A phenylalanine sits in a loop just beyond a β-strand of our target, the isoflavone reductase homolog PCBER-like protein from Coffea.

Target sequence: KAKIRRAVEAEGIPYTYLVSNGFAGYLNYFLNPFGDSSSASPPRDKIVILDDGNPKVVFSKQEDIAAYTIKAADDPRTLNKIVYLRPPANTLSYNEIVSLWERKIGQTLEKIYLPEKEVLEKIQEASMPLKFILSLGYTVLVKGEMANFEIEASLGMEATDVYPDVKCTALDEYLNQFVSE

Starting nanobody: QVQLVESGGGVVQPGRSLRLSCAASGSLSGIDTMGWYRQAPGKQRELVASINIGTGATNYADSVKGRFTISRDNSKNTMYLQMNSLKPEDTAVYYCYAFGTRIFPFGPQEIIIYWGQGTQVTVSS

The predicted pose of the binder on its target:
Amino acid sequence: KAKIRRAVEAEGIPYTYLVSNGFAGYLNYFLNPFGDSSSASPPRDKIVILDDGNPKVVFSKQEDIAAYTIKAADDPRTLNKIVYLRPPANTLSYNEIVSLWERKIGQTLEKIYLPEKEVLEKIQEASMPLKFILSLGYTVLVKGEMANFEIEASLGMEATDVYPDVKCTALDEYLNQFVSE
Amino acid sequence: QVQLVESGGGVVQPGRSLRLSCAASGSLSGIDTMGWYRQAPGKQRELVASINIGTGATNYADSVKGRFTISRDNSKNTMYLQMNSLKPEDTAVYYCYAFGTRIFPFGPQEIIIYWGQGTQVTVSS
């Protein structure tokens, strides 16, 4: 990903490049990888946490991503820049997301921690589609590869700083829609 | 990656026509939309017209509907903007653009826009 961005920069082709992280609509695949993937609602009794749950993740509402994209497309400040959407309110660890959900439903969940070694073992043993879901979970939730990189100061900028007037739905607010289900 | 080169700009009287061309070189892999933005002096860049490469679907800003037509030569990777009934408010630098999106099922979404260098259109009496 970073290598591709560097190649575009080196060739001198005029560009605008926006990197959003995960879609909030897919959050349940990470919160409930072993459960029914057709449900958008987070679990209410048990949750499996891959490894220690401490790596940060970023999930944004699709409509907000689109709003930032429209703003960036017609803005000379973003020409030949990489615009990242990593809002602080949406940059949370898995443990923090679970705690947030627990507060909203007024219940504590049973937490089953699956150490990194066991995650890798389950990936090897699993058939599709579980193998694919766990492999993504390993990359994002164990290795932290969604938010575990630094923005290069000369080429990168944070969308929420550049466009403070664009609505950014906090993950807290996003989860409200599932509380009464 | 794609490089875009515009041509066809110039100075014309109101009511006349111009045809802009945008030649694309390089790979269109990952590009789903091409089109035109314009930037008038002292104003922000605004979308003028777009065309979906796969479906051929077009979109126009309200200010140019019925006067401008976007088209594409499927065989030459060249896009055109036919501009009829030009008005002084159409005076701007016109930029060709190519828009691509890469969406992973649970991973980061990547959006890239490639820009041309721009071609000046001046409508003056």
């Amino acid at each position: 990903k970073a290598k591709i961005r560097r190649a575009v920069e080196a060739e001198g082709i005029p560009y605008t490049y926006l990197v959003s992280n995960g879609f909030a609509g897919y959050l349940n695949y990470f919160l409930n990888p072993f459960g029914d993937s057709s449900s958008a609602s987070p679990p209410r009794d048990k949750i499996v946490i891959l490894d220690d749950g401490n790596p940060k993740v970023v999930f944004s509402k699709q409509e907000d991503i689109a709003a930032y994209t429209i703003k960036a497309a017609d803005d000379p400040r973003t020409l030949n820049k990489i615009v990242y959407l990593r809002p602080p309110a949406n940059t949370l660890s898995y443990n923090e997301i679970v705690s947030l959900w627990e507060r909203k439903i007024g219940q504590t969940l049973e937490k089953i921690y699956l150490p990194e070694k066991e995650v890798l073992e389950k990936i090897q043993e699993a058939s599709m589609p579980l193998k694919f879901i766990l492999s993504l979970g390993y990359t994002v939730l164990v290795k932290g590869e969604m938010a575990n990189f630094e923005i290069e100061a000369s080429l990168g900028m944070e969308a929420t700083d550049v466009y403070p007037d664009v609505k950014c739905t906090a993950l807290d607010e996003y989860l409200n829609q599932f509380v009464s289900e | 990656q794609v490089q875009l080169v515009e041509s066809g700009g110039g100075v014309v009287q109101p009511g006349r026509s111009l045809r802009l061309s945008c030649a694309a070189s390089g790979s269109l892999s990952g590009i789903d939309t091409m089109g035109w933005y314009r930037q008038a002096p002292g104003k922000q860049r605004e979308l003028v017209a777009s065309i979906n490469i796969g479906t051929g679907a077009t979109n126009y800003a309200d200010s140019v509907k019925g006067r401008f037509t976007i088209s594409r030569d499927n065989s030459k990777n060249t896009m055109y903007l036919q501009m009829n009934s030009l008005k002084p408010e159409d005076t701007a630098v016109y930029y060709c653009y190519a828009f691509g999106t890469r969406i992973f099922p649970f991973g980061p979404q990547e959006i890239i826009i490639y820009w041309g260098q721009g071609t000046q259109v001046t409508v003056s009496s």

That phenylalanine is target F23. Numbering runs sequentially along each chain, without an antibody scheme. Every structure here is modeled, and every verdict on binding is a prediction drawn from it, not a measurement. All mutations are in the nanobody, and each mutant is compared with the best design so far, the parent sequence.

The starting design has no reliable pose, so its CDR3 residues F99 and I112 have no assignable contacts. Is the F99N/I112Q mutant predicted to bind more strongly?

Result: No, it is predicted to bind more weakly and is dropped. It also lacks a reliable pose, so contacts cannot explain the difference.

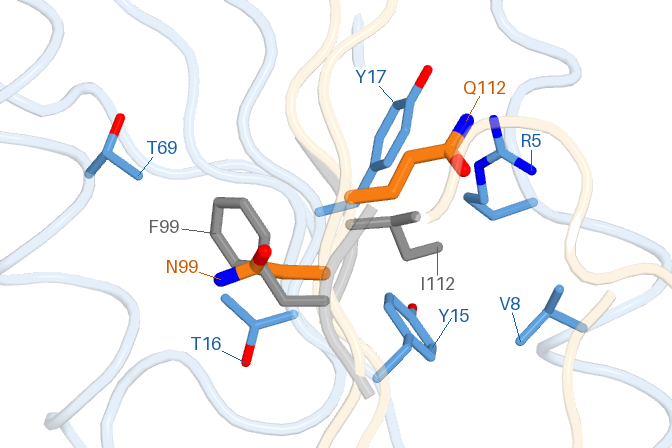
I112Q and F99N near target Y15, Y17 and T69, with old side chains gray, new ones orange and target residues blue. Each close-up shows one of several predicted models, with close polar atoms joined by dashes; a bond that most other predictions lack is treated as absent in the text.

P108, also in CDR3, likewise has no defined partner. Does P108R weaken the modeled interaction?

Result: No, the modeled interaction tightens greatly, and this mutant becomes the parent sequence. A definite pose emerges, with R108 against target N21. Arginine's reach may help, as may freeing the backbone from proline's ring.

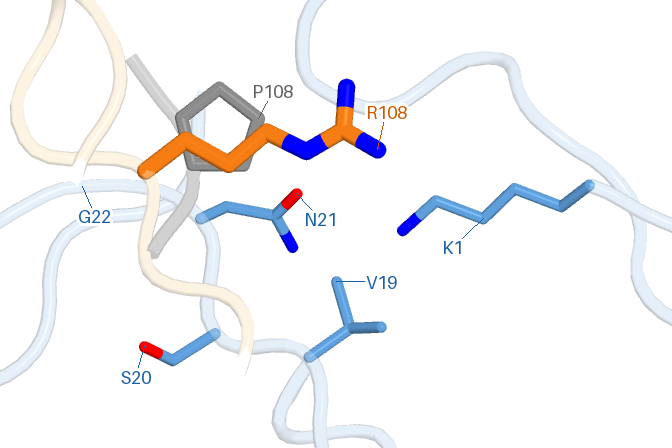
P108R beside target V19, S20 and N21.

In CDR3, Q109 makes a backbone hydrogen bond with target S20 and touches target F23. I113 bonds similarly with target T16 and rests against it and target A73. Is predicted binding diminished in the Q109W/I113Q mutant?

Result: Yes, predicted binding is greatly diminished, and both mutations are discarded. The pose becomes uncertain. Tryptophan may be too bulky, or glutamine too polar for its position.

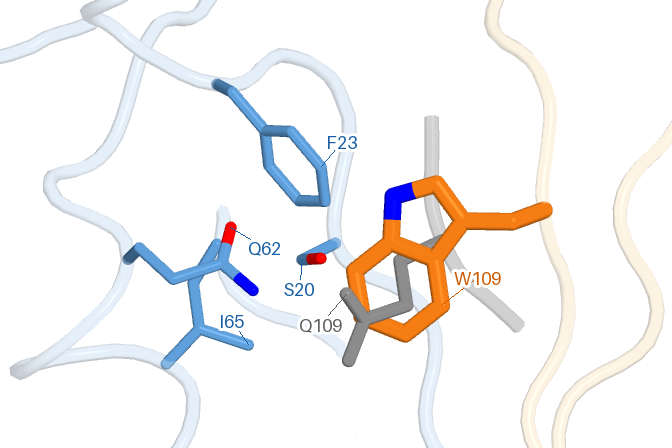
Q109W, overlaid on the parent's pose, near target S20, F23 and I65.

CDR3 residue F106 contacts target F30, L136, T139 and V140, while I113 still meets target T16 and A73. How does F106W/I113F compare with the parent sequence in predicted affinity?

Result: It outperforms the parent in the prediction, and both mutations carry forward. W106 keeps only target L136 and V140. F113 retains the backbone bond and adds target L18 and T69, and R108 gains a hydrogen bond to target N21. These gains may outweigh the losses, but neither mutation can be credited alone.

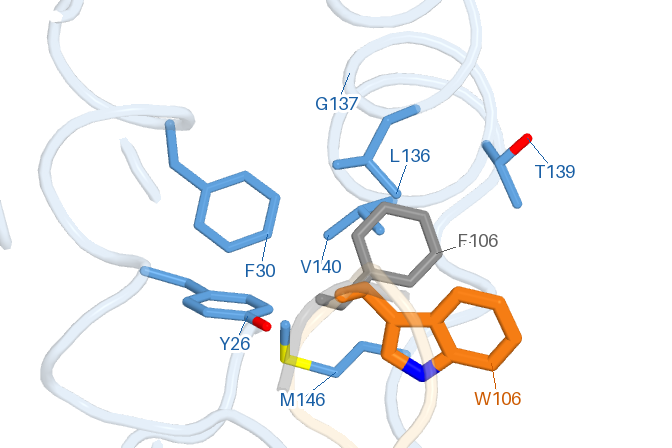
F106W among target F30, L136, T139 and V140.

R108 now hydrogen-bonds to target N21, and CDR3 residue Y114 leans on target I13. Is R108S/Y114F predicted to bind more strongly?

Result: No, it is predicted to bind far more weakly, and the parent stays. No dependable pose remains. Serine is probably too short to replace arginine, though losing the tyrosine hydroxyl could also matter.

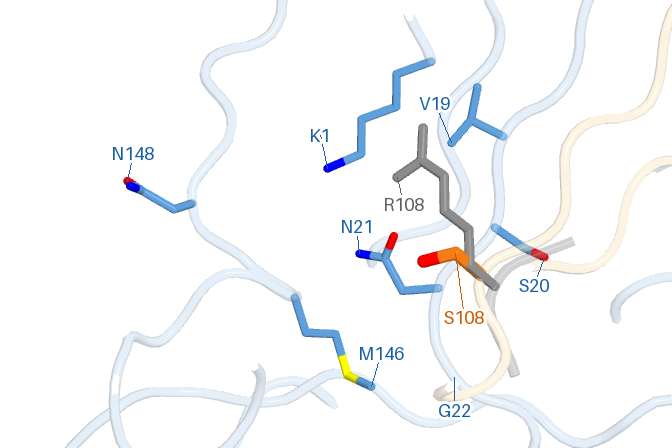
R108S near target S20, N21 and M146.

F99 only grazes target T69, while G107 in CDR3 shares a backbone hydrogen bond with target F23. Does F99Y/G107Q weaken the computed interaction?

Result: Yes, the computed interaction weakens sharply, so neither is kept. Y99 has no lasting contact, and Q107 loses the backbone bond, merely brushing target N21, G22, T139 and M146. Binder P105, R108 and F113 also lose their interactions with target F132, N21 and T69, respectively. A side chain at 107 may displace the loop.

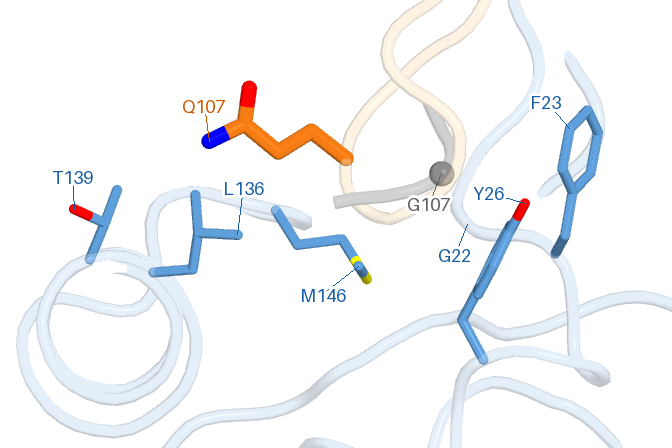
G107Q near target G22, F23, T139 and M146.

R108 bonds to target N21, and F113 lies against target L18, T69 and A73. Is expected binding diminished by R108M/F113I?

Result: Yes, expected binding is diminished, and the parent is retained. M108 contacts target V19 and F149 instead of bonding to target N21. I113 keeps its backbone bond but packs against target A73 alone. Q109 gains a hydrogen bond to target S20, while W106 loses target V140. Losing arginine's polar tip, the aromatic ring or both could be responsible.

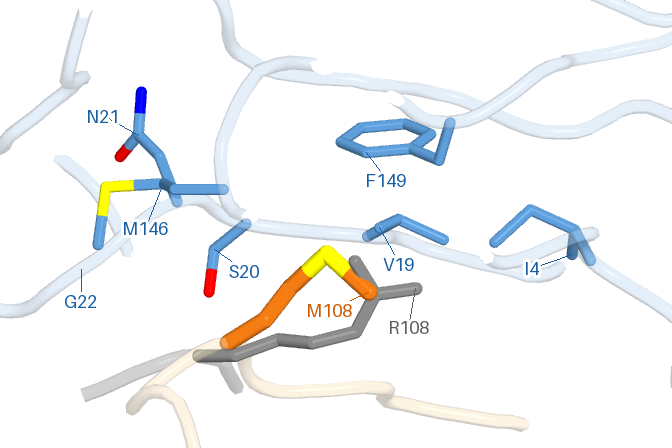
R108M beside target V19, N21 and F149.

The neighbors G107 and R108 hydrogen-bond to target F23 and N21, respectively. How does the predicted affinity of G107F/R108Y compare with the parent's?

Result: Its predicted affinity falls far short, and it is set aside. The model cannot place it reliably. Adjacent rings may crowd a stretch of loop that suits flexible residues.

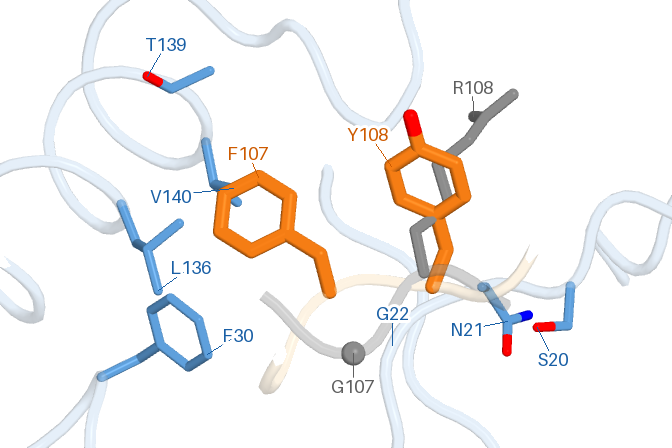
G107F and R108Y near target N21, G22, F30 and L136.

F113 pairs its backbone with target T16 and covers target L18, T69 and A73, while Y114 touches target I13. Is F113Y/Y114G predicted to bind more strongly?

Result: No, predicted binding is far weaker, and the parent stands. The pose is unresolved. The added hydroxyl may fit poorly against a largely nonpolar patch, while glycine removes a packing side chain and may loosen the backbone.

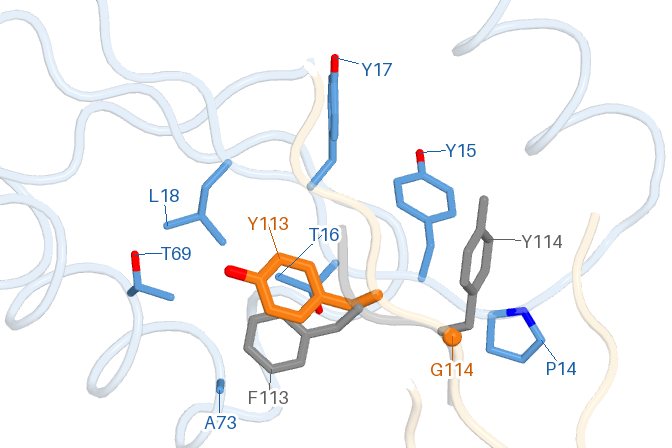
F113Y and Y114G, overlaid on the parent's pose, near target P14, T16, L18 and A73.

F99 lightly touches target T69, and Y114 rests on target I13. Does F99L/Y114G weaken the modeled interaction?

Result: Yes, it weakens the modeled interaction severely and is dropped. Again no clear pose forms. Two large losses sharing Y114G cast suspicion on that mutation, although neither isolates it.

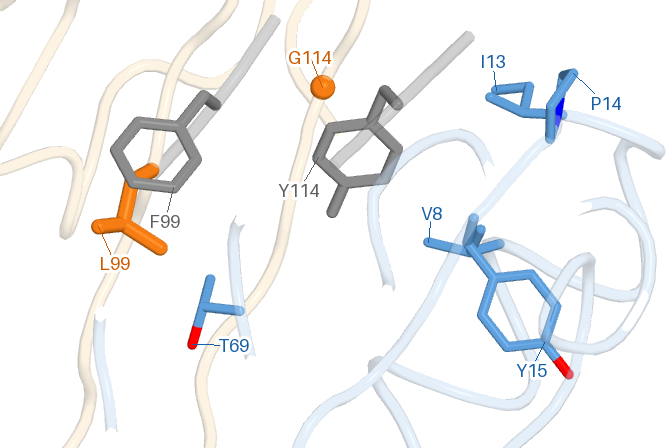
Y114G and F99L near target I13, P14 and T69.

F99 has only that marginal contact with target T69, and W106 meets target L136 and V140. Is predicted binding diminished in the F99K/W106F mutant?

Result: No, predicted binding is enhanced, and this becomes the parent sequence. K99 makes no stable contact. F106 forms a backbone hydrogen bond with target F23 and nestles among target Y26, Y29, F30, F59, L136, G137, V140 and M146. R108 trades its hydrogen bond for packing against target S20 and N21, and Q109 gains a bond to target S20. P105 and I111 lose target F132 and T69, respectively. The smaller ring probably fits this hydrophobic pocket better, though K99 may contribute indirectly.

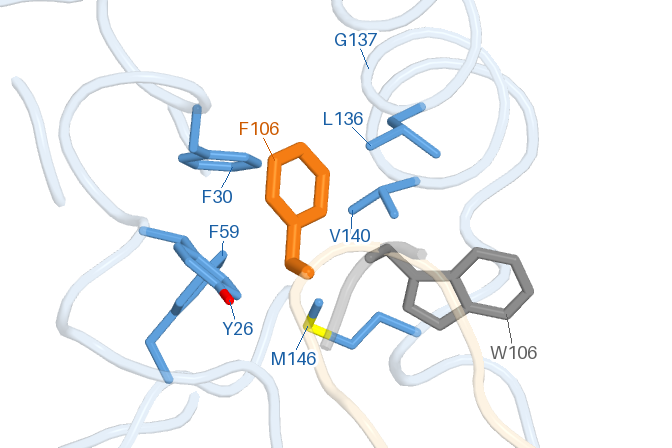
W106F among target Y26, F30, F59, L136 and V140.

F113 now contacts target L18 and A73, with its backbone bonded to target T16. How does F113I alone compare with the parent in computed affinity?

Result: The computed affinities match closely, and F113 stays. I113 preserves the backbone bond and the contact with target A73 but loses target L18, while framework Y37 loses target A73. The ring's extra packing seems dispensable in this parent.

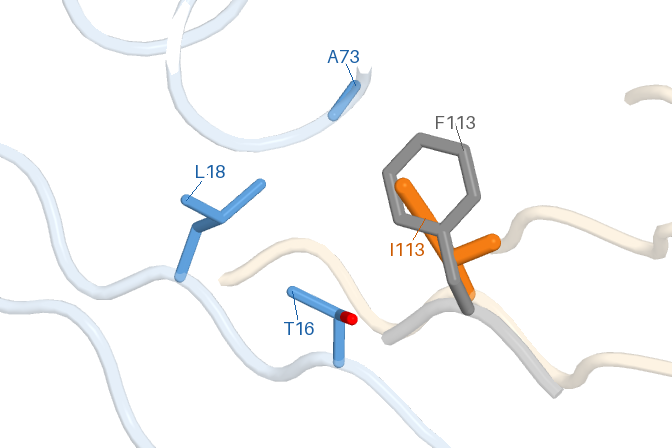
F113I beside target T16, L18 and A73.

G54 lies in CDR2 and has no persistent target contact. Is G54A predicted to bind more strongly?

Result: No, predicted binding is comparable, and glycine is kept. A54 makes no regular contact either, so its methyl group probably has nothing to engage.

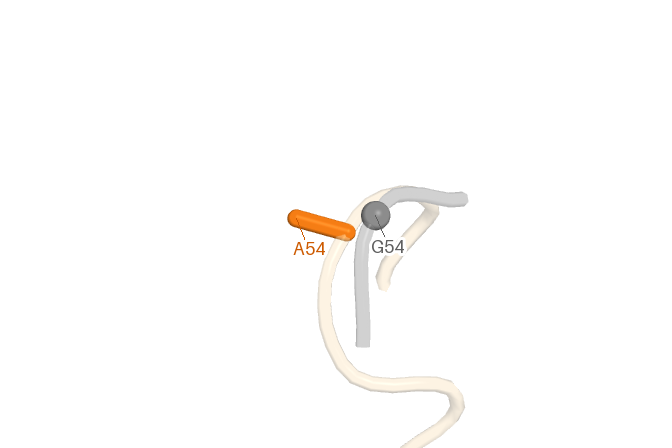
G54A, with no target residue close enough to draw.

G107 now just skims target N21, F23 and Y26. E110, further along CDR3, hydrogen-bonds to target Y17 and lies against it and target V19. Does G107L/E110M weaken the predicted interaction?

Result: Yes, the predicted interaction is much weaker, and the parent remains. No trustworthy pose is found. Methionine cannot reproduce glutamate's hydrogen bond, and leucine may crowd the loop, consistent with the other replacements of G107.

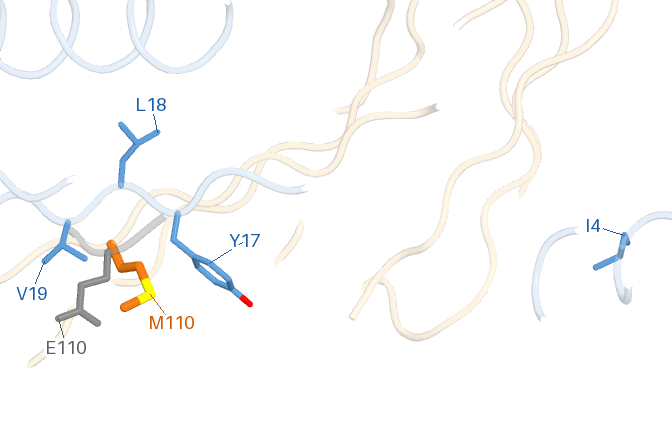
E110M near target I4, Y17 and V19.

CDR3 residues I111 and F113 pair their backbones with target L18 and T16, respectively. Both touch target L18, and F113 also reaches target A73. Is modeled binding diminished by I111D/F113E?

Result: Yes, modeled binding is heavily diminished, and the mutant is rejected. It has no settled pose, plausibly because burying two carboxylates against a nonpolar surface is costly.

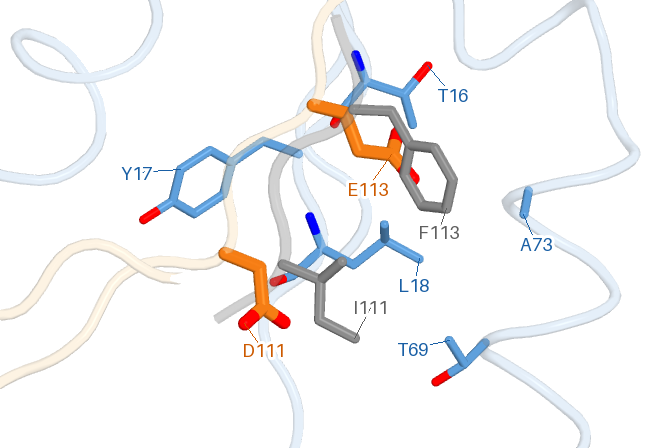
F113E and I111D, overlaid on the parent's pose, near target T16, L18 and A73.

The best design overall carries F99K, P108R and I113F, and is predicted to bind far better than the start.

Final sequence: QVQLVESGGGVVQPGRSLRLSCAASGSLSGIDTMGWYRQAPGKQRELVASINIGTGATNYADSVKGRFTISRDNSKNTMYLQMNSLKPEDTAVYYCYAKGTRIFPFGRQEIIFYWGQGTQVTVSS

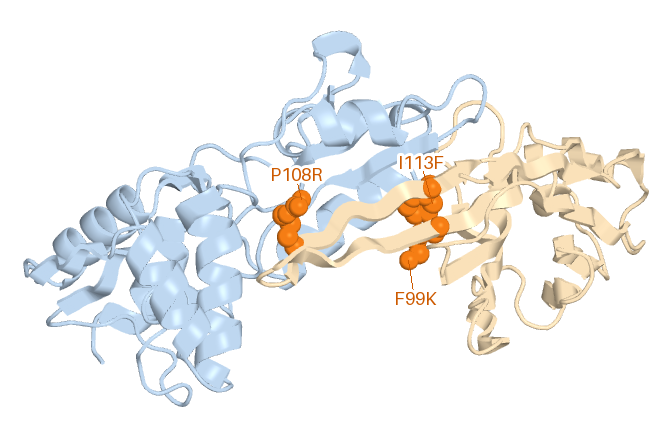
The final complex, with the target pale blue, the binder pale orange and side chains that differ from the start as orange spheres.

The predictions favor a CDR3 that runs alongside the target's strand. Q109, I111, F113 and framework W115 make backbone hydrogen bonds with target S20, L18, T16 and P14, respectively. Framework Y37, R45 and Q39 add contacts at target A73, D74 and P76.

Among side chains, the clearest preference is arginine over proline at binder position 108, beside target N21. At 113, either phenylalanine or isoleucine serves. Paired mutations suggest, less firmly, phenylalanine at 106 for the hydrophobic pocket, glycine at 107, glutamate at 110 facing target Y17, a nonpolar residue at 111 and tyrosine at 114 against target I13. With the same caution, the predictions favor avoiding bulk at 107 and 109, a short side chain at 108, acidic or polar groups at 111 and 113, and glycine at 114.